# A helical minibinder against an SCP2 domain protein

The starting design is a 72-residue minibinder that rests its first and third helices against an SCP2 domain-containing protein from an Acidimicrobiaceae bacterium. Nothing was measured in a laboratory: every structure and effect is computed.

Target: MTPIGCATVVEPLTEEWVDALAAAVKDVTVPEGMGLVVEYRVDDGFSWHLVIGGGAVSVVAGTAESPEVAFCADRNTALALAGGTLDPLRAIIDGDLTIHGDPRALVTAKGLLEDIDKLFATVRPTSGAKDGPI

Starting design: NMNEKESKKLFKRAEKLFYEALDLHEENPKLTPKEIKIIEEMEKIQKELYRRGAEKYYKDAMFYMVILRRQQ

Predicted structure:
């Protein structure tokens, strides 16, 4: 259901979409002392990153200076992940979503990243998308 | 229950093996026979978790295996 008569949804893999992700996690709190930067890279150059620290999560368009962990995918895979039609774990298992960086940091943060991903699902146009409002 | 306790025990063993494999790889970037044996043991645990229907533990063990495979 698109709110307030909007005929369009936020286009995935855009700065507007990253702003929507940021809004989805604005109220998330994280354990004291947890600090991590996770970068997401699309093979066409688009990127965004999570900054986890200070008890909060921020979502920022572009590359990070020193991400502890990076996830990489081609654009079709990234679109499928953003659209909710591809399970991230399946993509990782099949090699469509690759993981780079510090494996220890990733394992430590796995639960939080899963929780954040559930909140990112709220950005997707689920029931309304079936209507084809275009 | 007994099945959950057994699956958790299997997963904890896979987790320990994961960290041992990471340590070995940091010491020697080339795949050693010792590291191969650890990876094979983790594969056995992963398959057993799948057969038991322990989906949460299976998925977490698979995630560990994907991390290790990318180092090769």
């Amino acid at each position: 259901m698109t709110p307030i008569g909007c005929a369009t949804v936020v286009e995935p893999l855009t700065e507007e979409w990253v702003d929507a992700l940021a809004a989805a996690v604005k109220d998330v709190t994280v354990p004291e002392g947890m600090g991590l930067v996770v970068e997401y890279r699309v093979d066409d150059g688009f990127s965004w990153h999570l900054v986890i620290g200070g008890g909060a999560v921020s979502v920022v368009a572009g590359t990070a200076e020193s991400p502890e962990v990076a996830f990489c995918a081609d654009r079709n895979t990234a679109l499928a992940l953003a659209g909710g039609t591809l399970d991230p774990l399946r993509a990782i298992i099949d090699g469509d979503l690759t993981i780079h960086g510090d494996p220890r940091a990733l394992v430590t943060a796995k639960g939080l990243l899963e929780d954040i991903d559930k909140l990112f699902a709220t950005v997707r146009p689920t029931s309304g998308a079936k209507d084809g409002p275009i | 229950n007994m099945n959950e306790k057994e699956s958790k025990k299997l997963f904890k063993r896979a987790e320990k093996l994961f960290y041992e494999a990471l340590d070995l790889h940091e010491e020697n970037p080339k795949l050693t026979p010792k590291e191969i044996k650890i990876i094979e043991e983790m594969e056995k645990i992963q398959k057993e978790l799948y057969r038991r229907g322990a989906e949460k533990y299976y998925k977490d063990a698979m995630f560990y295996m994907v991390i290790l495979r990318r180092q090769q």

Residues numbered above 72 are the target's; all others named are the binder's. Helix 3 sets Phe63 into a hydrophobic patch around the target's Leu89, Ile92 and Leu106, while Asp60 pairs with Lys110. From helix 1, Phe18 touches Val107, and Asp23 and Glu26 form salt bridges with Arg104.

## The ends of the helix 3 face

The first mutant changes Lys59 to Arg and Arg70 to Gln. Lys59 lies against Leu89, and Arg70 hydrogen-bonds to the backbone of Ile99 and Gly101. Predicted affinity increases, and this becomes the working design. Arg59 keeps Leu89 and adds a salt bridge to Asp87, while Gln70 bonds to the backbone of Ile92 and Ile99. Either polar gain could outweigh Ile67's lost contact with Pro103.

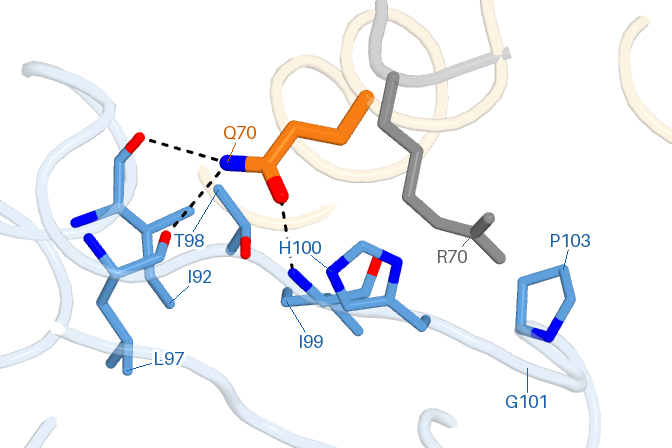
Arg70 to Gln near Ile92, Ile99 and Gly101, with the old side chain gray, the new one orange and target residues blue. Dashes in these pictures mark polar contacts in a single prediction; the text goes by what most predictions agree on, which may be fewer bonds.

## The middle of helix 3

The next mutant takes Ala14 to Phe, Tyr58 to Asp and Tyr64 to Gly. Only Tyr64 has a steady target partner, Val107. Predicted affinity decreases, so the substitutions are dropped. None of the new residues engages the target, although Phe63 gains Ile92 and Ile67 regains Pro103. The contacts leave the cause unclear.

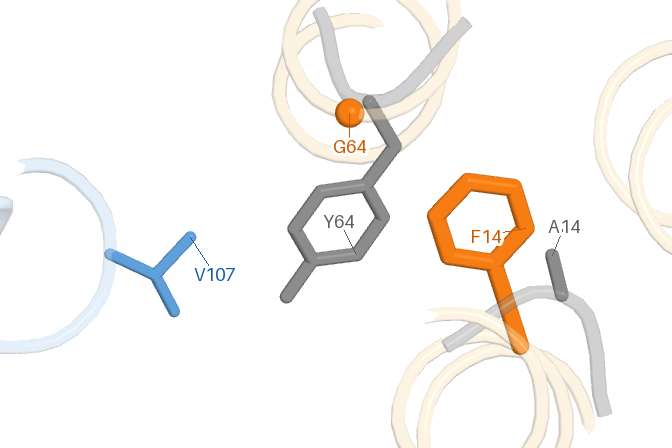
Tyr64 to Gly and Ala14 to Phe, with the target's Val107.

Met62 to Leu and Phe63 to Tyr alter neighbours that touch Leu89 and Ile93, and Leu106 and Lys110, respectively. The result is a decrease in predicted affinity. Leu62 retains only Leu89, and Tyr63 only Lys110. The added hydroxyl may suit this nonpolar patch poorly, though its effect is not isolated.

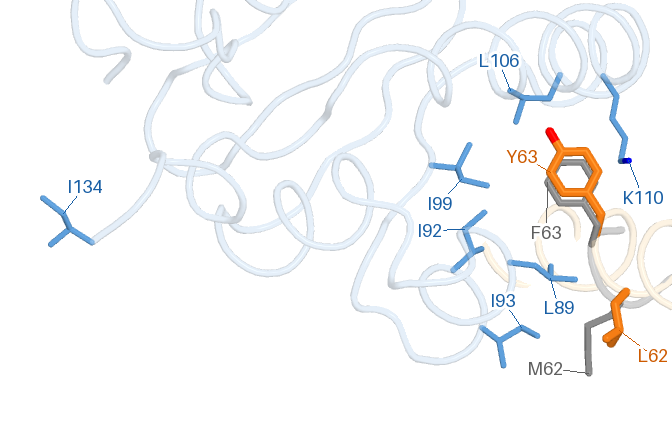
Phe63 to Tyr and Met62 to Leu among Leu89, Ile93, Leu106 and Lys110.

Another mutant combines Tyr58 to Asp, Phe63 to Tyr and Tyr64 to Gly. Tyr58 has no steady partner, whereas the other rings cover Leu106, Lys110 and Val107. Predicted affinity decreases sharply, and no reliable complex emerges. Altering adjacent aromatic residues together may disturb too much packing.

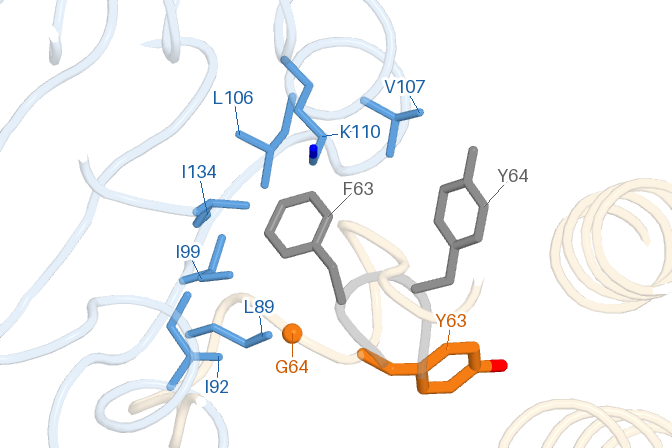
Phe63 to Tyr and Tyr64 to Gly, overlaid on the earlier pose near Leu106, Val107 and Lys110.

Phe63 to His comes with Gln70 to Ala and Gln71 to Ala. Phe63 meets Leu106 and Lys110, Gln70 bonds to the target backbone, and Gln71 grazes Pro103. There is a large decrease in predicted affinity, with the binder's placement uncertain. Histidine's polarity and alanine's lack of a hydrogen-bonding side chain are both plausible causes.

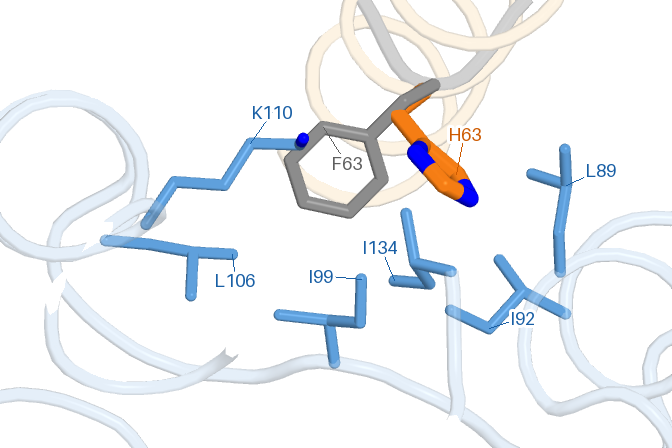
Phe63 to His, overlaid on the earlier pose near Leu89, Leu106 and Lys110.

Met62 to Leu is next paired with Tyr64 to Gly, replacing side chains that cover Leu89, Ile93 and Val107. Predicted affinity decreases steeply, and the working design stays as it is. Without a dependable pose, contacts cannot explain why this pair fares badly in this background.

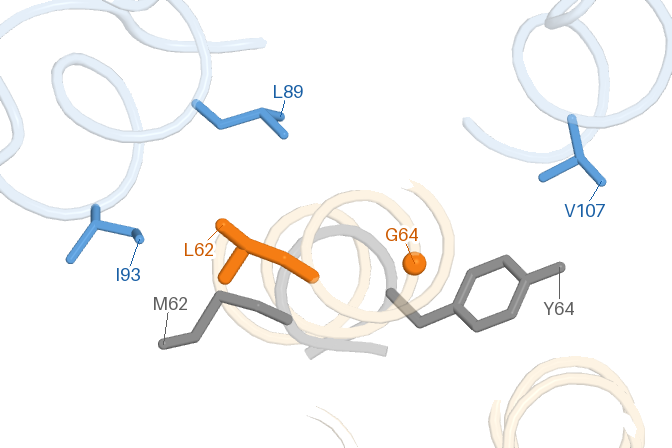
Met62 to Leu and Tyr64 to Gly, with Leu89, Ile93 and Val107.

A further mutant changes Gln46 to Ala, Tyr64 to Gly and Val66 to Ala. Gln46, in helix 2, has no steady target contact; Tyr64 touches Val107, and Val66 touches Ile92 and Ile93. Predicted affinity increases greatly, and all three substitutions enter the working design. Ala46 and Gly64 stay clear of the target, Ala66 keeps Ile93, and Phe63 now reaches Ile92. A smaller residue at 66 may let the ring settle better, but the credit belongs to the combination.

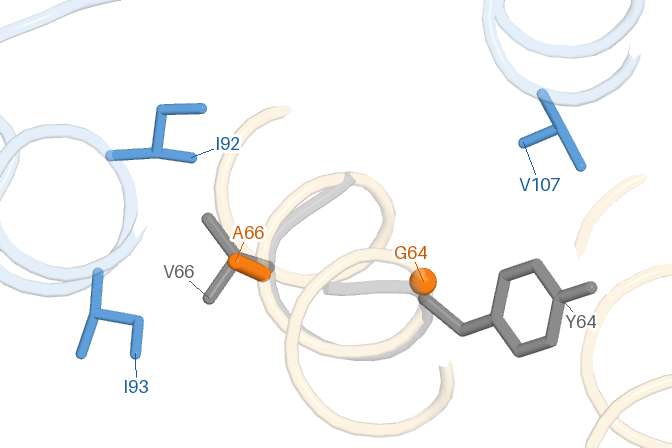
Val66 to Ala and Tyr64 to Gly beside Ile92, Ile93 and Val107.

## The hydrophobic patch and its charged rim

Leu22 to Ile, Asp23 to Gly and Phe63 to Leu span both contacting helices. Leu22 lies on Pro103 and Arg104, Asp23 pairs with Arg104, and Phe63 sits among Leu89, Ile92, Leu106 and Lys110. Predicted affinity decreases. Ile22 keeps only Pro103, the salt bridge disappears, and Leu63 trades Ile92 and Leu106 for Leu113. Both the looser hold on Arg104 and the missing ring may contribute.

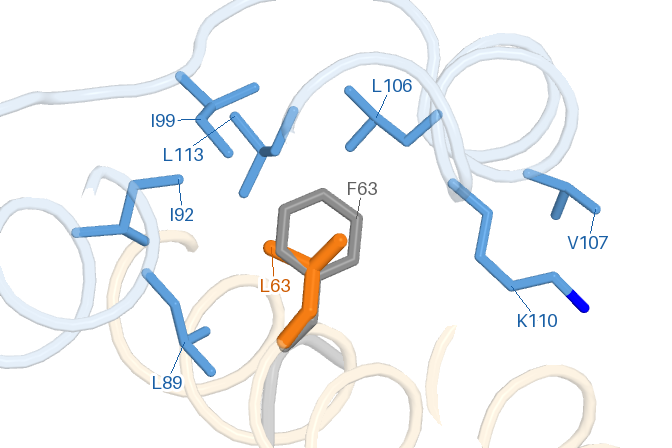
Phe63 to Leu among Leu89, Ile92, Leu106, Lys110 and Leu113.

Glu26 to Tyr and Met62 to Tyr replace a salt-bridge partner of Arg104 and a side chain resting on Leu89 and Ile93. Here predicted affinity decreases markedly. Tyr26 finds no steady partner and Tyr62 touches only Ile93, although Asp60 gains packing against Lys110. Lost charge pairing and a poorly fitting ring are both possible reasons.

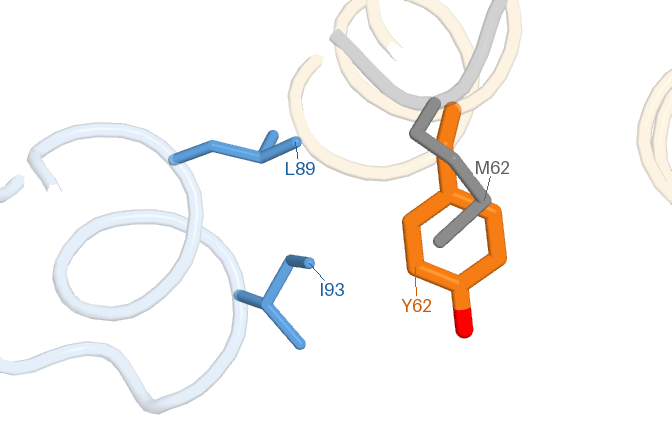
Met62 to Tyr beside Leu89 and Ile93.

The next substitutions are Leu22 to Trp, Arg59 to Trp and Ala66 to Ile. Leu22 contacts Pro103 and Arg104, Arg59 contacts Asp87 and Leu89, and Ala66 contacts Ile93. A steep decrease in predicted affinity follows, without a well-defined complex. The added bulk may crowd the interface, and tryptophan cannot supply arginine's charge.

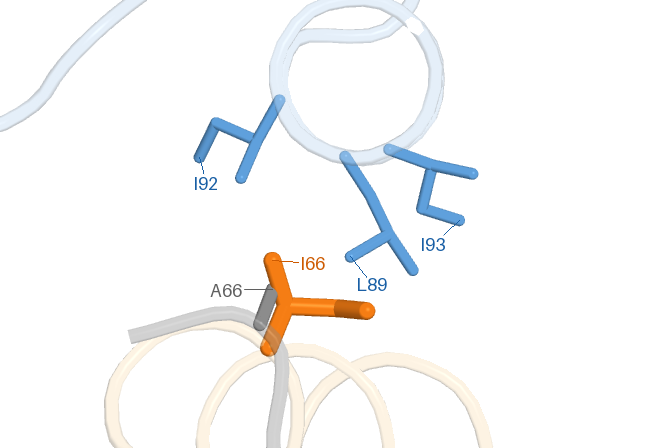
Ala66 to Ile with Leu89, Ile92 and Ile93.

Glu26 to Arg, Arg59 to Ala and Asp60 to Asn change the partners of Arg104, Asp87 and Lys110, respectively. Predicted affinity decreases greatly, and the binder has no trustworthy placement. Reversing one charge and neutralizing the others probably costs more than is gained by relieving the repulsion between Asp60 and nearby Glu114.

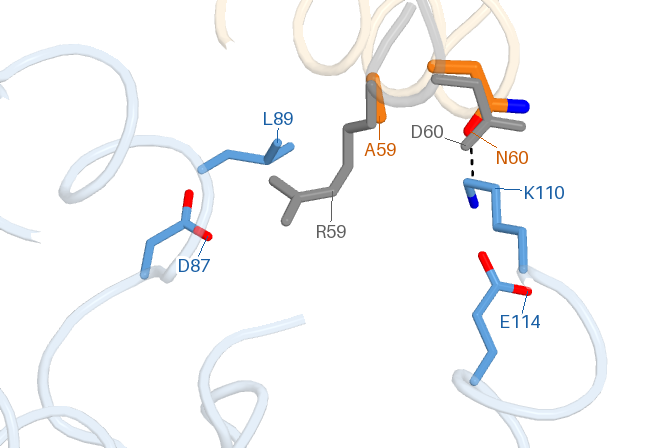
Asp60 to Asn and Arg59 to Ala, with Asp87, Leu89, Lys110 and Glu114.

Asp60 to Gly and Phe63 to Tyr replace the acid paired with Lys110 and the ring at the centre of the patch. Predicted affinity shows a large decrease. Gly60 only brushes Lys110; Tyr63 keeps Leu89 and Ile92 and hydrogen-bonds to the Leu89 backbone, but leaves Leu106 and Lys110. The new bond apparently cannot repay these losses, and glycine may also loosen the helix.

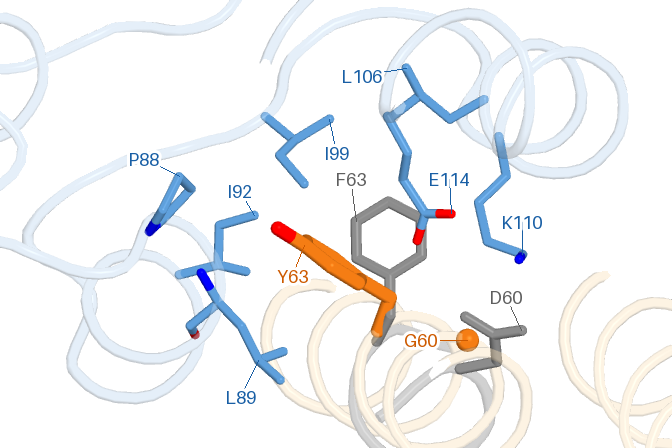
Phe63 to Tyr and Asp60 to Gly near Leu89, Ile92, Leu106 and Lys110.

Met2 to Leu, Pro33 to Lys and Met62 to Leu touch all three helices. Of the old residues, only Met62 steadily meets the target, at Leu89 and Ile93. Predicted affinity increases, making this the working design. Leu62 has the same partners, and Leu2 and Lys33 have none, so contacts do not explain the gain. Leu62 with Gly64 fared badly earlier, when position 66 was valine, which suggests that context matters.

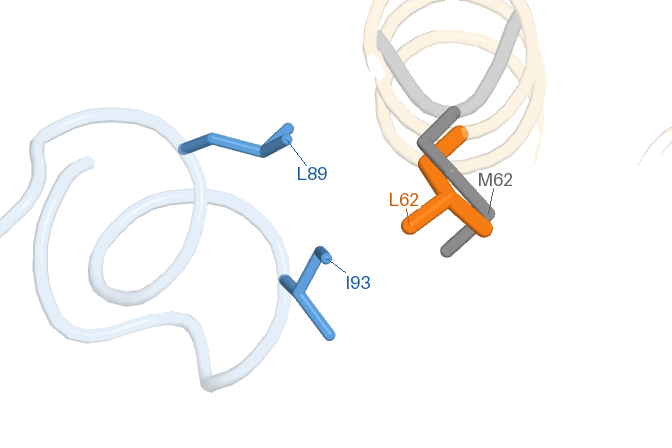
Met62 to Leu beside Leu89 and Ile93.

Asp23 to Leu, Asp60 to Asn and Phe63 to Met replace acids paired with Arg104 and Lys110, along with the central ring. Predicted affinity decreases sharply, leaving no credible pose. The neutral replacements cannot form salt bridges, and flexible methionine may fill the patch less well than phenylalanine.

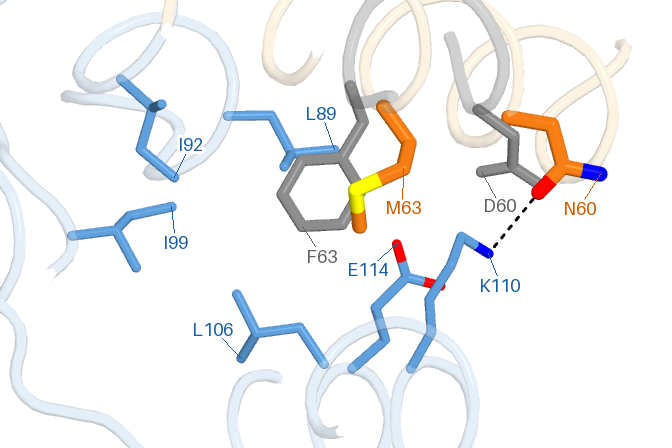
Phe63 to Met and Asp60 to Asn near Leu89, Leu106, Lys110 and Glu114.

## The flank at Pro103 and Val107

Phe18 to Tyr, Leu22 to Val and Gln71 to Lys are tried together. Phe18 rests on Val107 and Leu22 on Pro103 and Arg104, while Gln71 skims Pro103. The decrease in predicted affinity is large. None of the replacements holds a contact, and the binder shifts: Asp23 and Glu26 release Arg104, Phe63 exchanges Ile92 for Val107, Glu43 pairs with Arg90, and Met65 meets Ile93. Nonpolar packing from helix 1 may therefore help keep its acids in position.

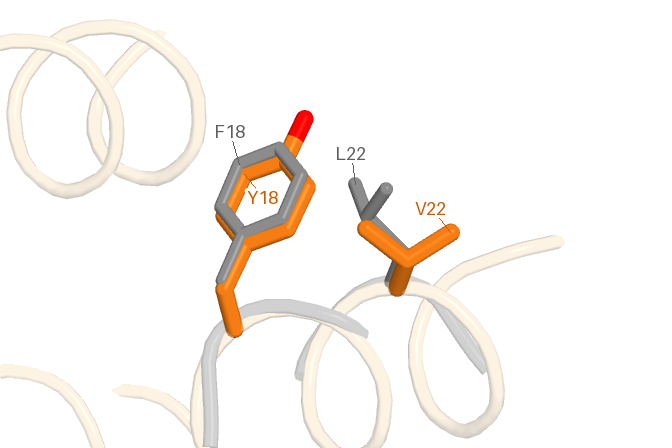
Leu22 to Val and Phe18 to Tyr, with the old binder overlaid on the new pose and no target residue near enough to draw.

## The backbone around Ile99

Arg59 to Lys and Gln70 to Ser alter both ends of the helix 3 face. Arg59 engages Asp87 and Leu89, and Gln70 now bonds to the backbone of Ile92, Leu97 and Ile99. Predicted affinity decreases strongly, and the binding arrangement is unresolved. Since the starting design docks with Lys59, serine's short reach is a reasonable suspect, though losing arginine may matter too.

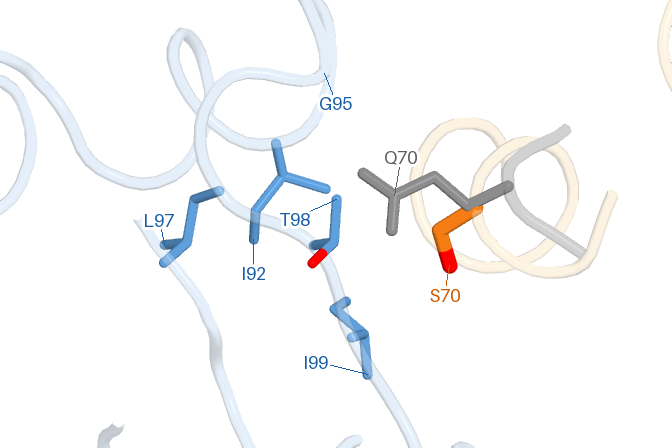
Gln70 to Ser with Ile92, Leu97 and Ile99.

Ala66 to Gly and Gln70 to Met replace the methyl group on Ile93 and the amide bonded to the target backbone. Again predicted affinity decreases greatly. Gly66 scarcely reaches Ile92, Met70 lies against Ile99 without hydrogen bonding, and Phe63 loses Leu89, although Ile67 gains Pro103. Nonpolar contact seems a poor substitute for the amide, and glycine may be too small or flexible here.

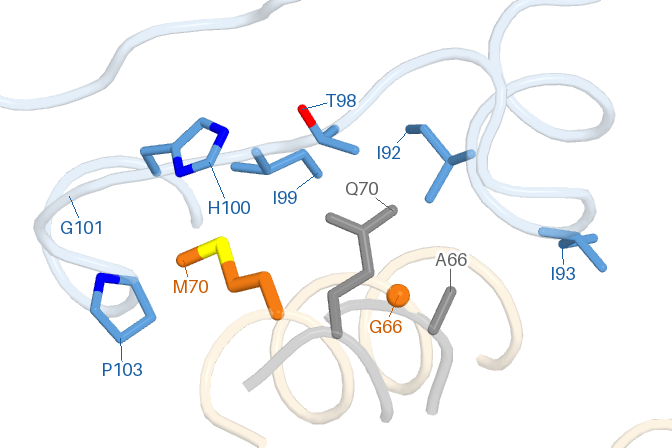
Gln70 to Met and Ala66 to Gly near Ile92, Ile93, Ile99 and Pro103.

Leu62 to Trp, Phe63 to Gln and Gln70 to Gly change the cover over Leu89 and Ile93, the central ring and the backbone-bonding amide. Predicted affinity decreases by a wide margin. In a shifted pose, Trp62 keeps leucine's partners, Gln63 retains only Leu89, and Gly70 bonds backbone to backbone with Ile99. New packing by Met65 on Ile93, and by Ile67 and Gln71 on Pro103, apparently does not compensate.

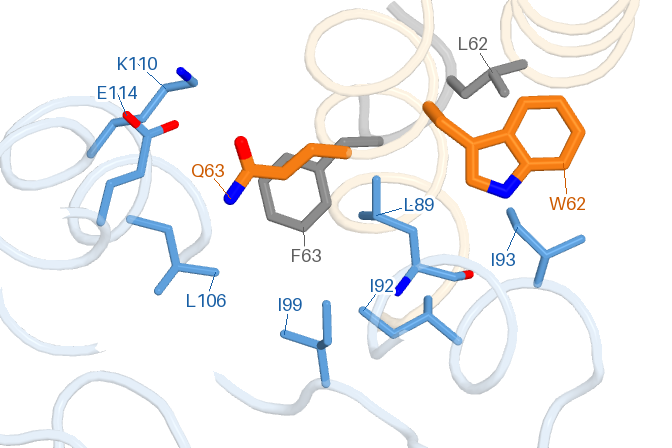
Phe63 to Gln and Leu62 to Trp near Leu89, Ile93, Leu106 and Lys110.

## The whole interface

The best design is the mutant that added Met2 to Leu, Pro33 to Lys and Met62 to Leu. It also carries Ala46, Arg59, Gly64, Ala66 and Gln70. Its interface is confidently modelled, and its predicted affinity is far above that of the start.

Final design: NLNEKESKKLFKRAEKLFYEALDLHEENPKLTKKEIKIIEEMEKIAKELYRRGAEKYYRDALFGMAILRQQQ

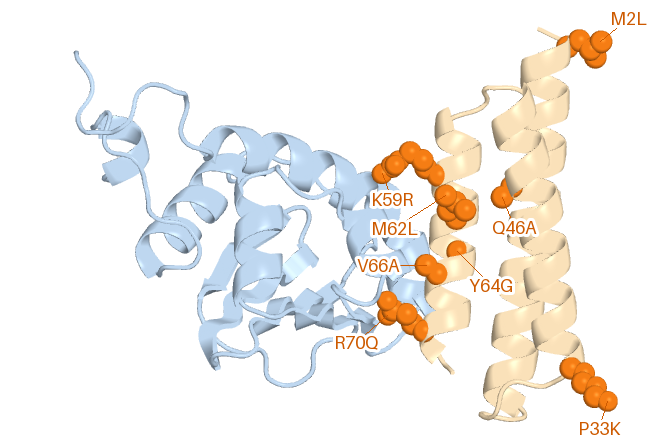
The final complex, with the target pale blue, the binder pale orange and side chains that differ from the start as orange spheres.

Because every mutant carries several substitutions, preferences at single positions are inferences. The predictions favor phenylalanine at 63, seated among Leu89, Ile92, Leu106 and Lys110; every mutant replacing it fares worse. Around it they favor leucine or methionine at 62 over Leu89 and Ile93, a small alanine at 66, and glutamine at 70 to hydrogen-bond to the target backbone. Position 64 needs no side chain in this setting. On helix 1, nonpolar Phe18 and Leu22 cover Val107 and Pro103.

At the rim, the predictions favor complementary charges: Asp23 and Glu26 for Arg104, Arg59 for Asp87, and Asp60 for Lys110. Lys56 also pairs with Glu114, though it lies near Lys110 and is untested. They disfavor combinations that neutralize or reverse rim charges, put polar groups at 63, add bulk at 22, 62 or 66, or remove the amide at 70.